Biochemist: The site on this Barstar family protein from an Alphaproteobacteria bacterium is mostly helical, with aromatic and aliphatic side chains among charged ones. How does a minibinder cover the greasy parts while accommodating the charges?

The target is: MAWDVVQINCDAIVDERSFHEEFAQAFGFPDQYDYTTVSWLKLLSQLDNAEKRLTAVYCEPNEVITIELLNVAAFAARCPEQMTLCIEGVAYINWARIEQDLKPVLALAFYGQQYYDLSDF

The starting binder is: SLEEAIEQLKELIEYLKEQLNNDDIDVEELRRVIVQAHKFIAHFDEILQENKDDGDNAELVEELKRLIKEAQRLNFQLFLKFDQRRRRERQ

Computed backbone of the complex, before any changes:
Amino acid sequence: MAWDVVQINCDAIVDERSFHEEFAQAFGFPDQYDYTTVSWLKLLSQLDNAEKRLTAVYCEPNEVITIELLNVAAFAARCPEQMTLCIEGVAYINWARIEQDLKPVLALAFYGQQYYDLSDF
Amino acid sequence: SLEEAIEQLKELIEYLKEQLNNDDIDVEELRRVIVQAHKFIAHFDEILQENKDDGDNAELVEELKRLIKEAQRLNFQLFLKFDQRRRRERQ
């Protein structure tokens, strides 16, 4: 069964390393994951790769996986670079796929009063 | 060959560095650069995967891997510039 929402507990993210650990756990990144932005972008851009199945979370054709950021307000203040990676990284992955006539694979969702502040960036 | 891929990728990296520092680049040209670089990087990644277990060329494989990561990092930085520019130009 394909999952359509992956929840990220942002309270567990306090730095770059914990950011990568939370995503690696939530999506089931491979054991050789190197905790870099490059690998984060590569793995999430291939969630629909049926032949290689690089991650435990799999995106079915014509569907998207929603990254739900829990407790986002404190996270954005504490880890602005990692919050930027979530926003711009998801945008980049989908954009690069669309430019190559592929379907998007991700959506980003978060709740709370800080939503409008993040959208102004 | 691995040597040819490494040479071409070094040329791509220098080109991406130039574009990252080019404040006069048109936003549509920046888009095209990013898309084309993405395709080149995917091509070099395929070459890496075809050769990753070649012990006789281990040093070249590690160099190719490092250069692919650098090119991807630069291309993502170009995307951040592109995204910032297109948001400003649509205001």
């Amino acid at each position: 069964m394909a999952w359509d929402v992956v929840q990220i507990n942002c309270d567990a993210i306090v730095d770059e390393r914990s950011f990568h650990e939370e995503f690696a756990q939530a999506f089931g990144f491979p054991d050789q994951y190197d905790y870099t932005t490059v690998s984060w972008l590569k793995l999430l851009s291939q969630l629909d790769n049926a032949e290689k199945r690089l991650t435990a979370v799999y995106c079915e054709p014509n569907e998207v996986i929603t990254i739900e950021l829990l407790n986002v307000a404190a996270f954005a203040a504490r880890c602005p670079e990692q919050m930027t990676l979530c926003i711009e990284g998801v945008a980049y992955i989908n954009w690069a796929r669309i430019e190559q006539d592929l379907k998007p694979v991700l959506a980003l969702a978060f709740y709370g009063q800080q939503y409008y502040d993040l959208s102004d960036f | 060959s691995l040597e040819e891929a490494i040479e071409q990728l070094k040329e791509l990296i220098e080109y991406l560095k130039e574009q990252l520092n080019n404040d006069d680049i048109d936003v549509e040209e920046l888009r095209r650069v990013i898309v084309q670089a993405h395709k080149f990087i995917a091509h070099f990644d395929e070459i890496l995967q075809e050769n990753k277990d070649d012990g006789d060329n281990a040093e070249l494989v590690e160099e190719l891997k490092r250069l692919i990561k650098e090119a991807q990092r630069l291309n993502f930085q170009l995307f951040l510039k592109f995204d910032q520019r297109r948001r400003r130009e649509r205001q």

Structural biologist: It presents its second and third helices to that surface. Every structure and binding outcome here is computed, and none is measured.

Biochemist: With the starting binder as the baseline, what does F76R do? F76 lies against the target's T37, L41, L85, E88, G89 and Y92.

Structural biologist: It is predicted to impair binding, and no reliable arrangement of the complex emerges. A charged side chain probably suits this largely nonpolar patch poorly.

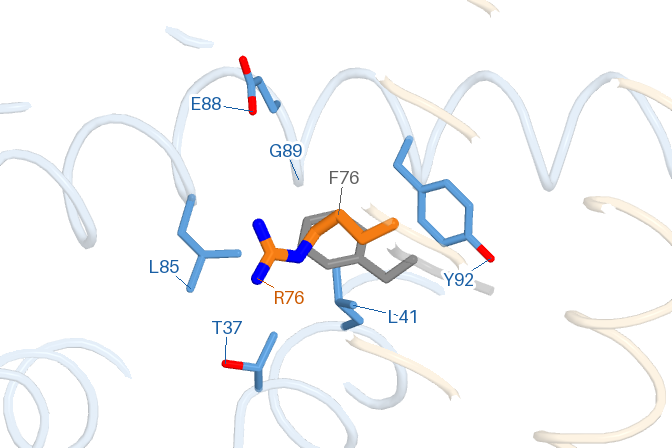
F76R near target T37, L41, L85, E88, G89 and Y92, with the old side chain gray, the new one orange and target residues blue. Throughout, dashed lines are the polar contacts of just the one model drawn; the text follows the consensus of the predictions, so the two can differ.

Biochemist: What about R86Y, where the binder's arginine only grazes target W95?

Structural biologist: Binding is predicted to be impaired, with the binder's placement uncertain. So faint an original contact does not explain the loss.

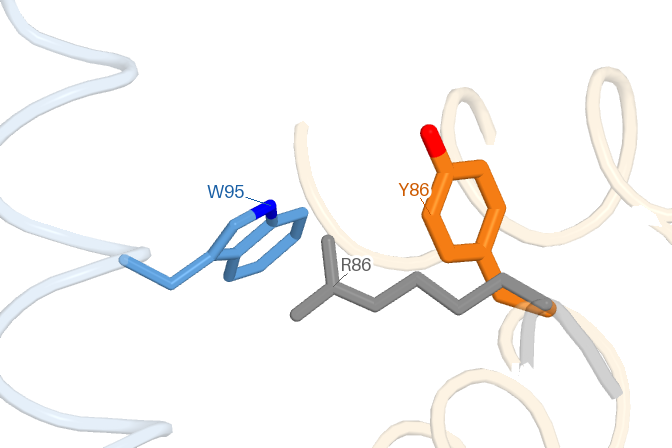
R86Y beside target W95.

Biochemist: In R31W+F76L, R31 rests on target W95 and forms a salt bridge with E99, while F76 covers the patch around target L41.

Structural biologist: The pair is predicted to impair binding and leaves no dependable model. Losing either the charge pair or the broad phenyl ring could be responsible.

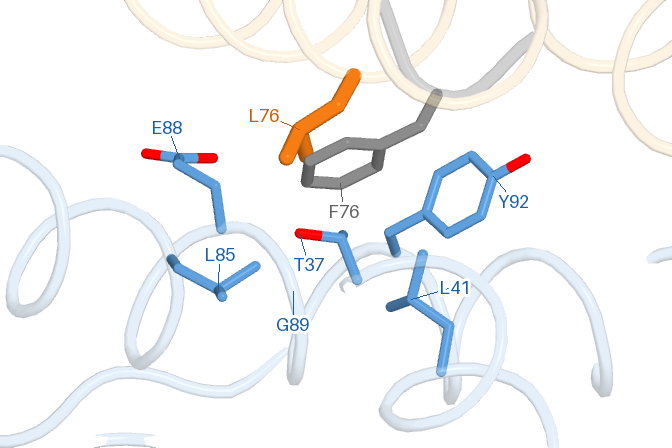
F76L amid target T37, L41, L85, E88, G89 and Y92.

Biochemist: And Q49E? That glutamine, on the second helix, makes no lasting contact with the target.

Structural biologist: It is predicted to improve binding greatly and becomes the baseline. E49 only brushes target K52. Attraction to that lysine and nearby target K42 may help, though the contact alone cannot explain so large a gain.

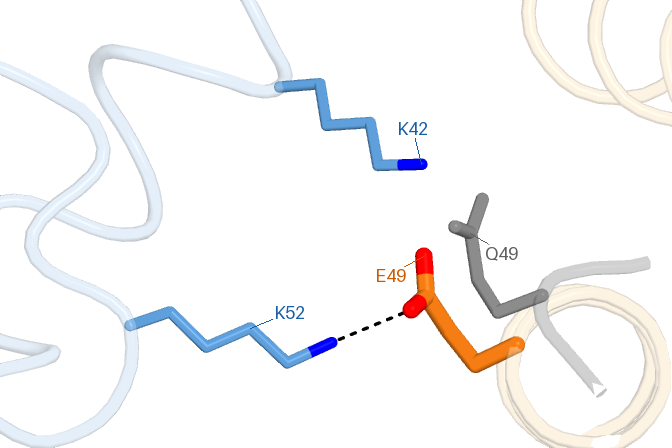
Q49E with target K42 and K52.

Biochemist: I34A shortens a second-helix side chain that leans on target W95.

Structural biologist: The prediction is impaired binding. A34 still reaches W95, but the binder's F82 no longer does, suggesting that isoleucine supports the wider packing around the tryptophan.

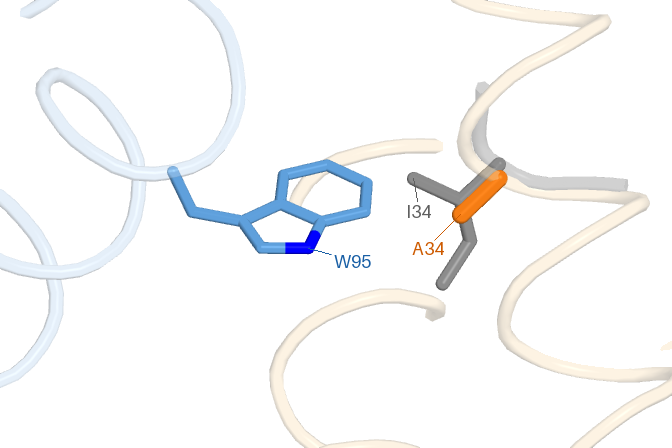
I34A next to target W95.

Biochemist: F79M+R87L changes the third helix. F79 meets target A91, Y92 and W95, and in this baseline R87 pairs with target E88.

Structural biologist: Together they are predicted to impair binding severely, and the docking becomes unreliable. An aromatic ring and a salt bridge go at once, so this trial cannot divide the blame.

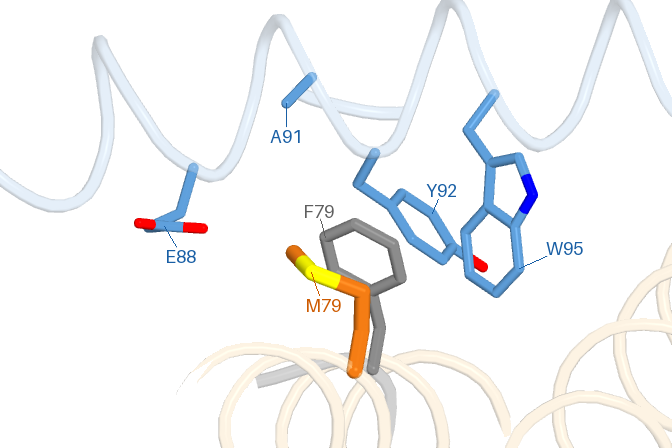
F79M with target E88, A91, Y92 and W95.

Biochemist: How does I34M+E49I fare, given I34's contact with target W95 and E49's light touch on K52?

Structural biologist: Binding is predicted to be heavily impaired, with no trustworthy complex. Removing the helpful glutamate is a plausible cause, though flexible methionine may also fit less well than isoleucine.

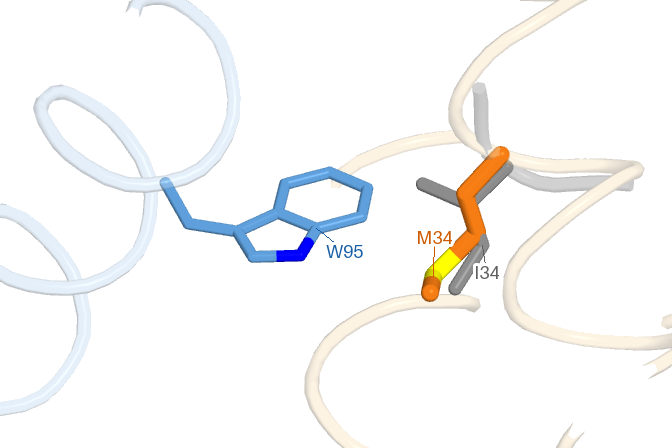
I34M beside target W95.

Biochemist: Next is H38Y+K69R. H38 now touches target A96 and hydrogen-bonds to Q100, and K69 forms a salt bridge with target D34.

Structural biologist: Predicted binding is about the same, so the baseline stays. Y38 lies against target Y92, A96 and Q100, while R69 keeps the bridge and adds hydrogen bonds to target T36 and S39. The mutations could each be neutral, or they could cancel.

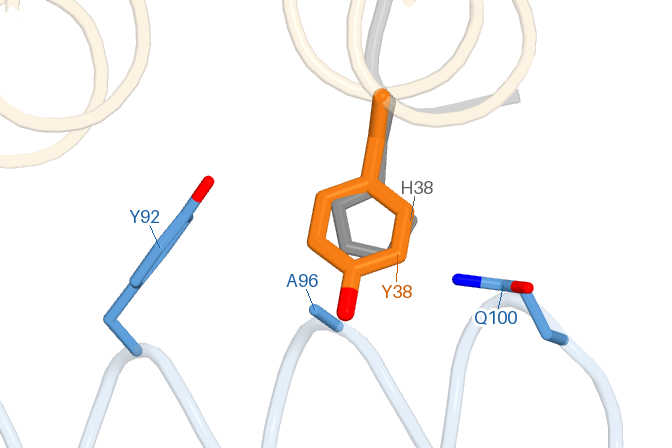
H38Y with target Y92, A96 and Q100.

Biochemist: What of I34L+F79V? Both original residues contact target W95, and F79 also reaches A91 and Y92.

Structural biologist: That combination is predicted to impair binding sharply, leaving the interface unresolved. Valine probably cannot span what the ring covers, although leucine's different branching may contribute.

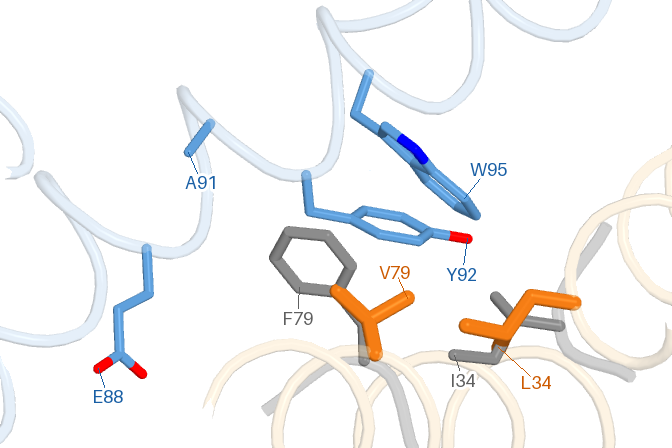
F79V and I34L near target E88, A91, Y92 and W95.

Biochemist: D83T+R87A alters two neighbors of target E88: D83 puts a like charge against it, and R87 forms a salt bridge.

Structural biologist: This is predicted to impair binding. T83 touches E88 and hydrogen-bonds to it, while A87 loses hold of the target. The lost bridge may outweigh any relief from repulsion, or the aspartate may itself be useful.

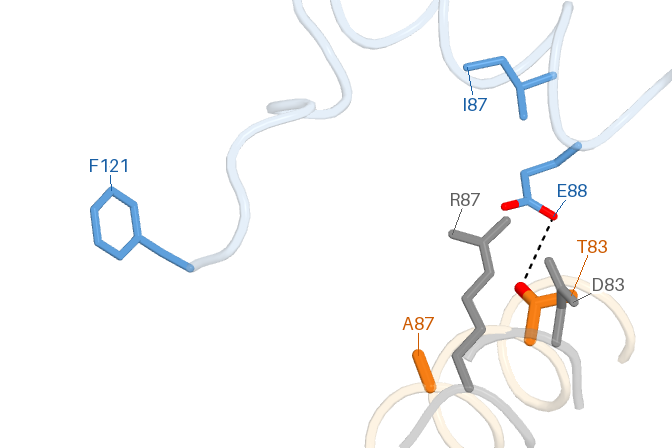
D83T and R87A with target I87, E88 and F121.

Biochemist: F79H puts a different ring at the position facing target A91, Y92 and W95.

Structural biologist: A large impairment of binding is predicted, without a credible bound structure. Histidine is smaller and more polar, so aromatic character alone seems insufficient.

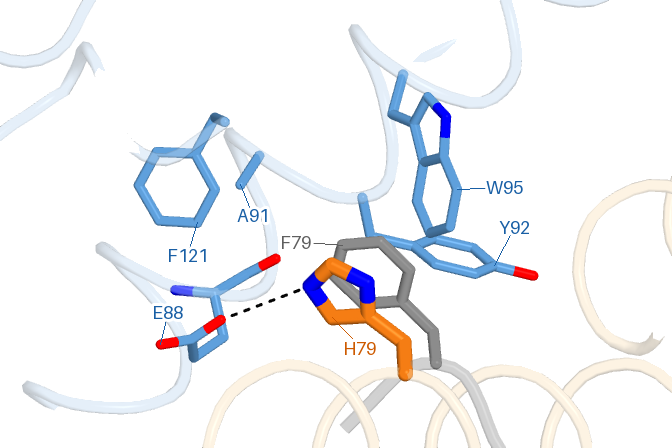
F79H among target E88, A91, Y92, W95 and F121.

Biochemist: What about H38Y alone, replacing the histidine that touches target A96 and hydrogen-bonds to Q100?

Structural biologist: It is predicted to improve binding and joins Q49E in the baseline. The larger ring contacts target Y92 as well as A96 and Q100, which probably repays the lost hydrogen bond. K69R therefore seems to offset this gain in the earlier pair, despite its extra hydrogen bonds.

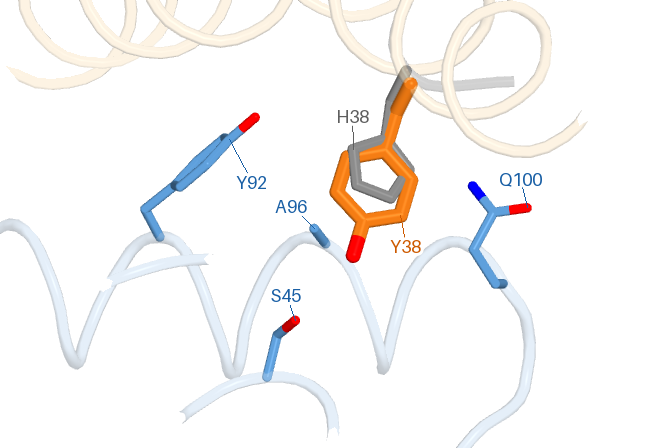
H38Y near target S45, Y92, A96 and Q100.

Biochemist: And F79M by itself, again changing the ring against target A91, Y92 and W95?

Structural biologist: Binding is predicted to be strongly impaired, and the binder finds no convincing position. Methionine is thus damaging even with R87 intact. Hydrophobicity without a broad, flat face is apparently not enough.

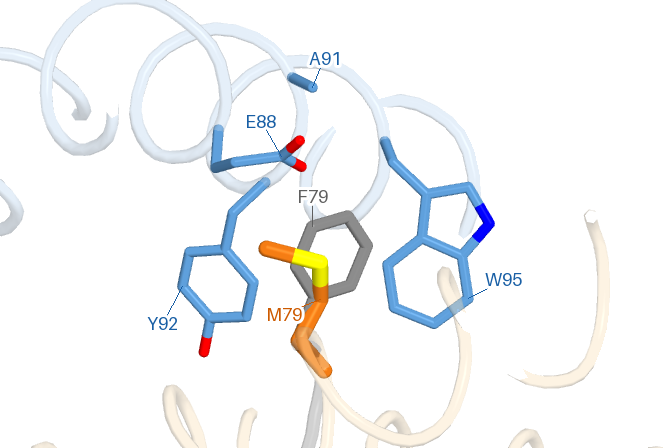
F79M beside target E88, A91, Y92 and W95.

Biochemist: F40D+F79Y changes that same ring along with F40, a second-helix residue with no persistent target contact.

Structural biologist: The pair is predicted to improve binding, and both mutations enter the baseline. Y79 keeps target Y92 and W95 but not A91, D40 makes no stable contact, and the binder's K69 stops touching target V38. Tyrosine preserves the six-membered ring, which may be why it fits, but these contacts do not explain the gain, and neither mutation can be credited alone.

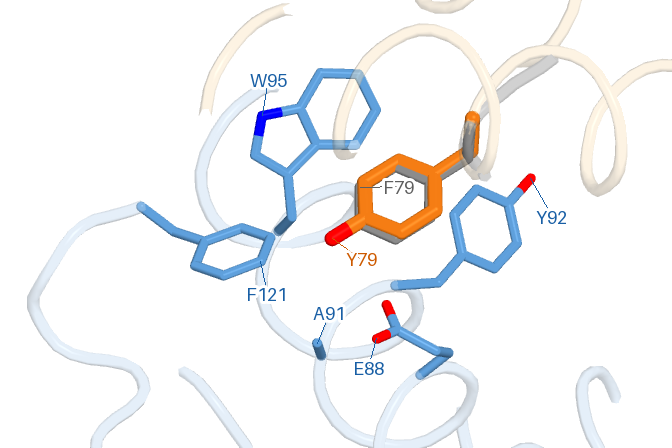
F79Y with target E88, A91, Y92, W95 and F121.

Biochemist: A42Q lengthens a binder residue that has no regular contact with the target.

Structural biologist: Predicted binding is essentially unchanged, and the mutation is not kept. Q42 hydrogen-bonds to target Q100, but the binder's K39 loses its contact there, so one interaction may simply replace another.

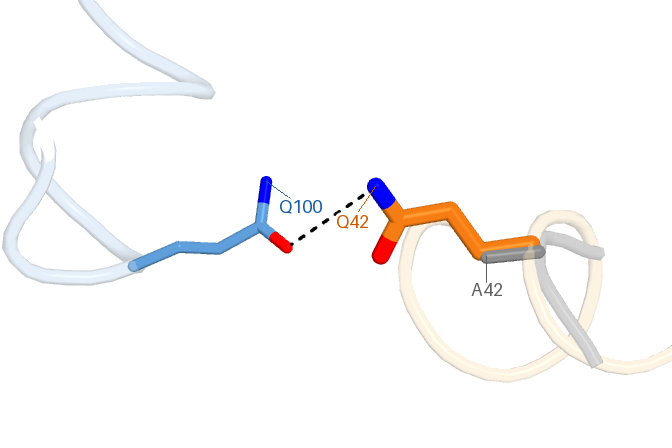
A42Q next to target Q100.

Biochemist: D83K reverses the binder's negative charge close to target E88. What follows?

Structural biologist: It is predicted to impair binding, even though K83 forms a salt bridge with E88. The contacts do not account for this. Perhaps aspartate helps organize the binder's nearby arginines, which neither lysine nor threonine would do as well.

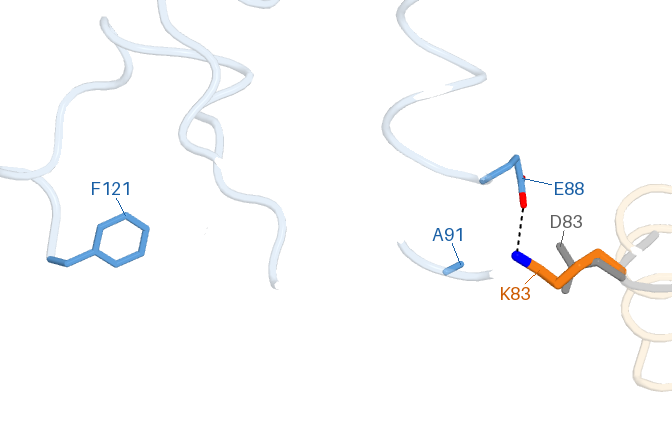
D83K near target E88, A91 and F121.

Biochemist: And R88E, on the binder's third helix, where the arginine has no sustained target contact?

Structural biologist: It is predicted to leave binding much as it is, so the baseline holds. The glutamate does not engage the target either, which probably explains the indifference.

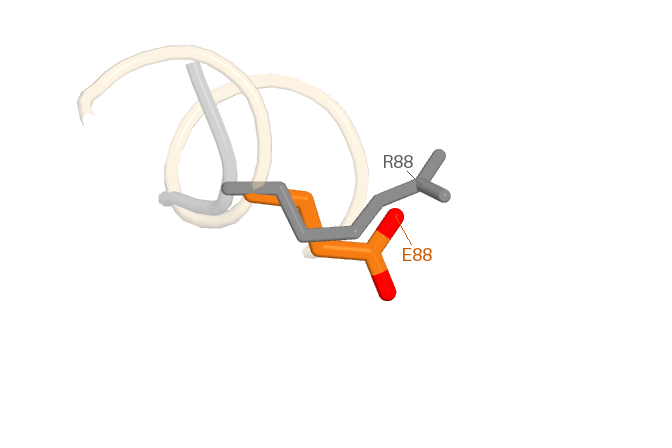
R88E, with no target residue close enough to draw.

Biochemist: Which design comes out best overall?

Structural biologist: The one carrying H38Y+F40D+Q49E+F79Y. It is predicted to bind far better than the start, with a confidently modelled interface.

Its sequence is: SLEEAIEQLKELIEYLKEQLNNDDIDVEELRRVIVQAYKDIAHFDEILEENKDDGDNAELVEELKRLIKEAQRLNFQLYLKFDQRRRRERQ

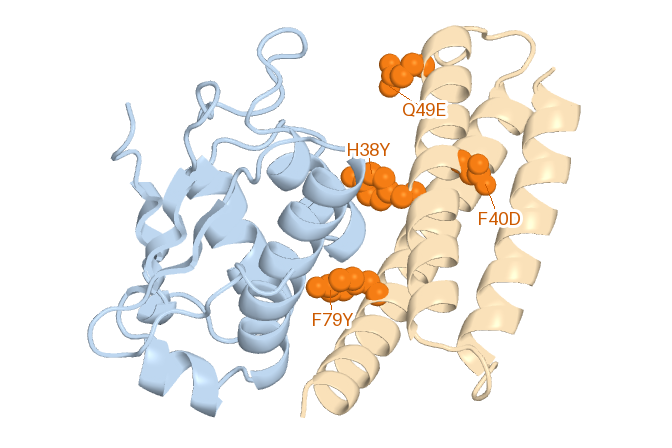
The final complex, with the target pale blue, the binder pale orange and side chains that differ from the start as orange spheres.

Biochemist: So what does this target want from a binder?

Structural biologist: The predictions favor broad rings around target Y92 and W95. On the binder, that means phenylalanine at 76, tyrosine at 38, and phenylalanine or tyrosine at 79, with I34, V35 and F82 completing the cover over W95. Around that core, they favor glutamate at 49, near the target's lysines. The best model also retains salt bridges from binder R31, D45, K69 and R87 to target E99, K42, D34 and E88, respectively, though their separate contributions are untested.

They disfavor arginine at 76, methionine or histidine at 79, alanine at 34, tyrosine at 86 and lysine at 83. An added hydrogen bond or salt bridge does not by itself improve predicted binding, so preserve the aromatic packing and judge each polar mutation by what it displaces as well as what it adds.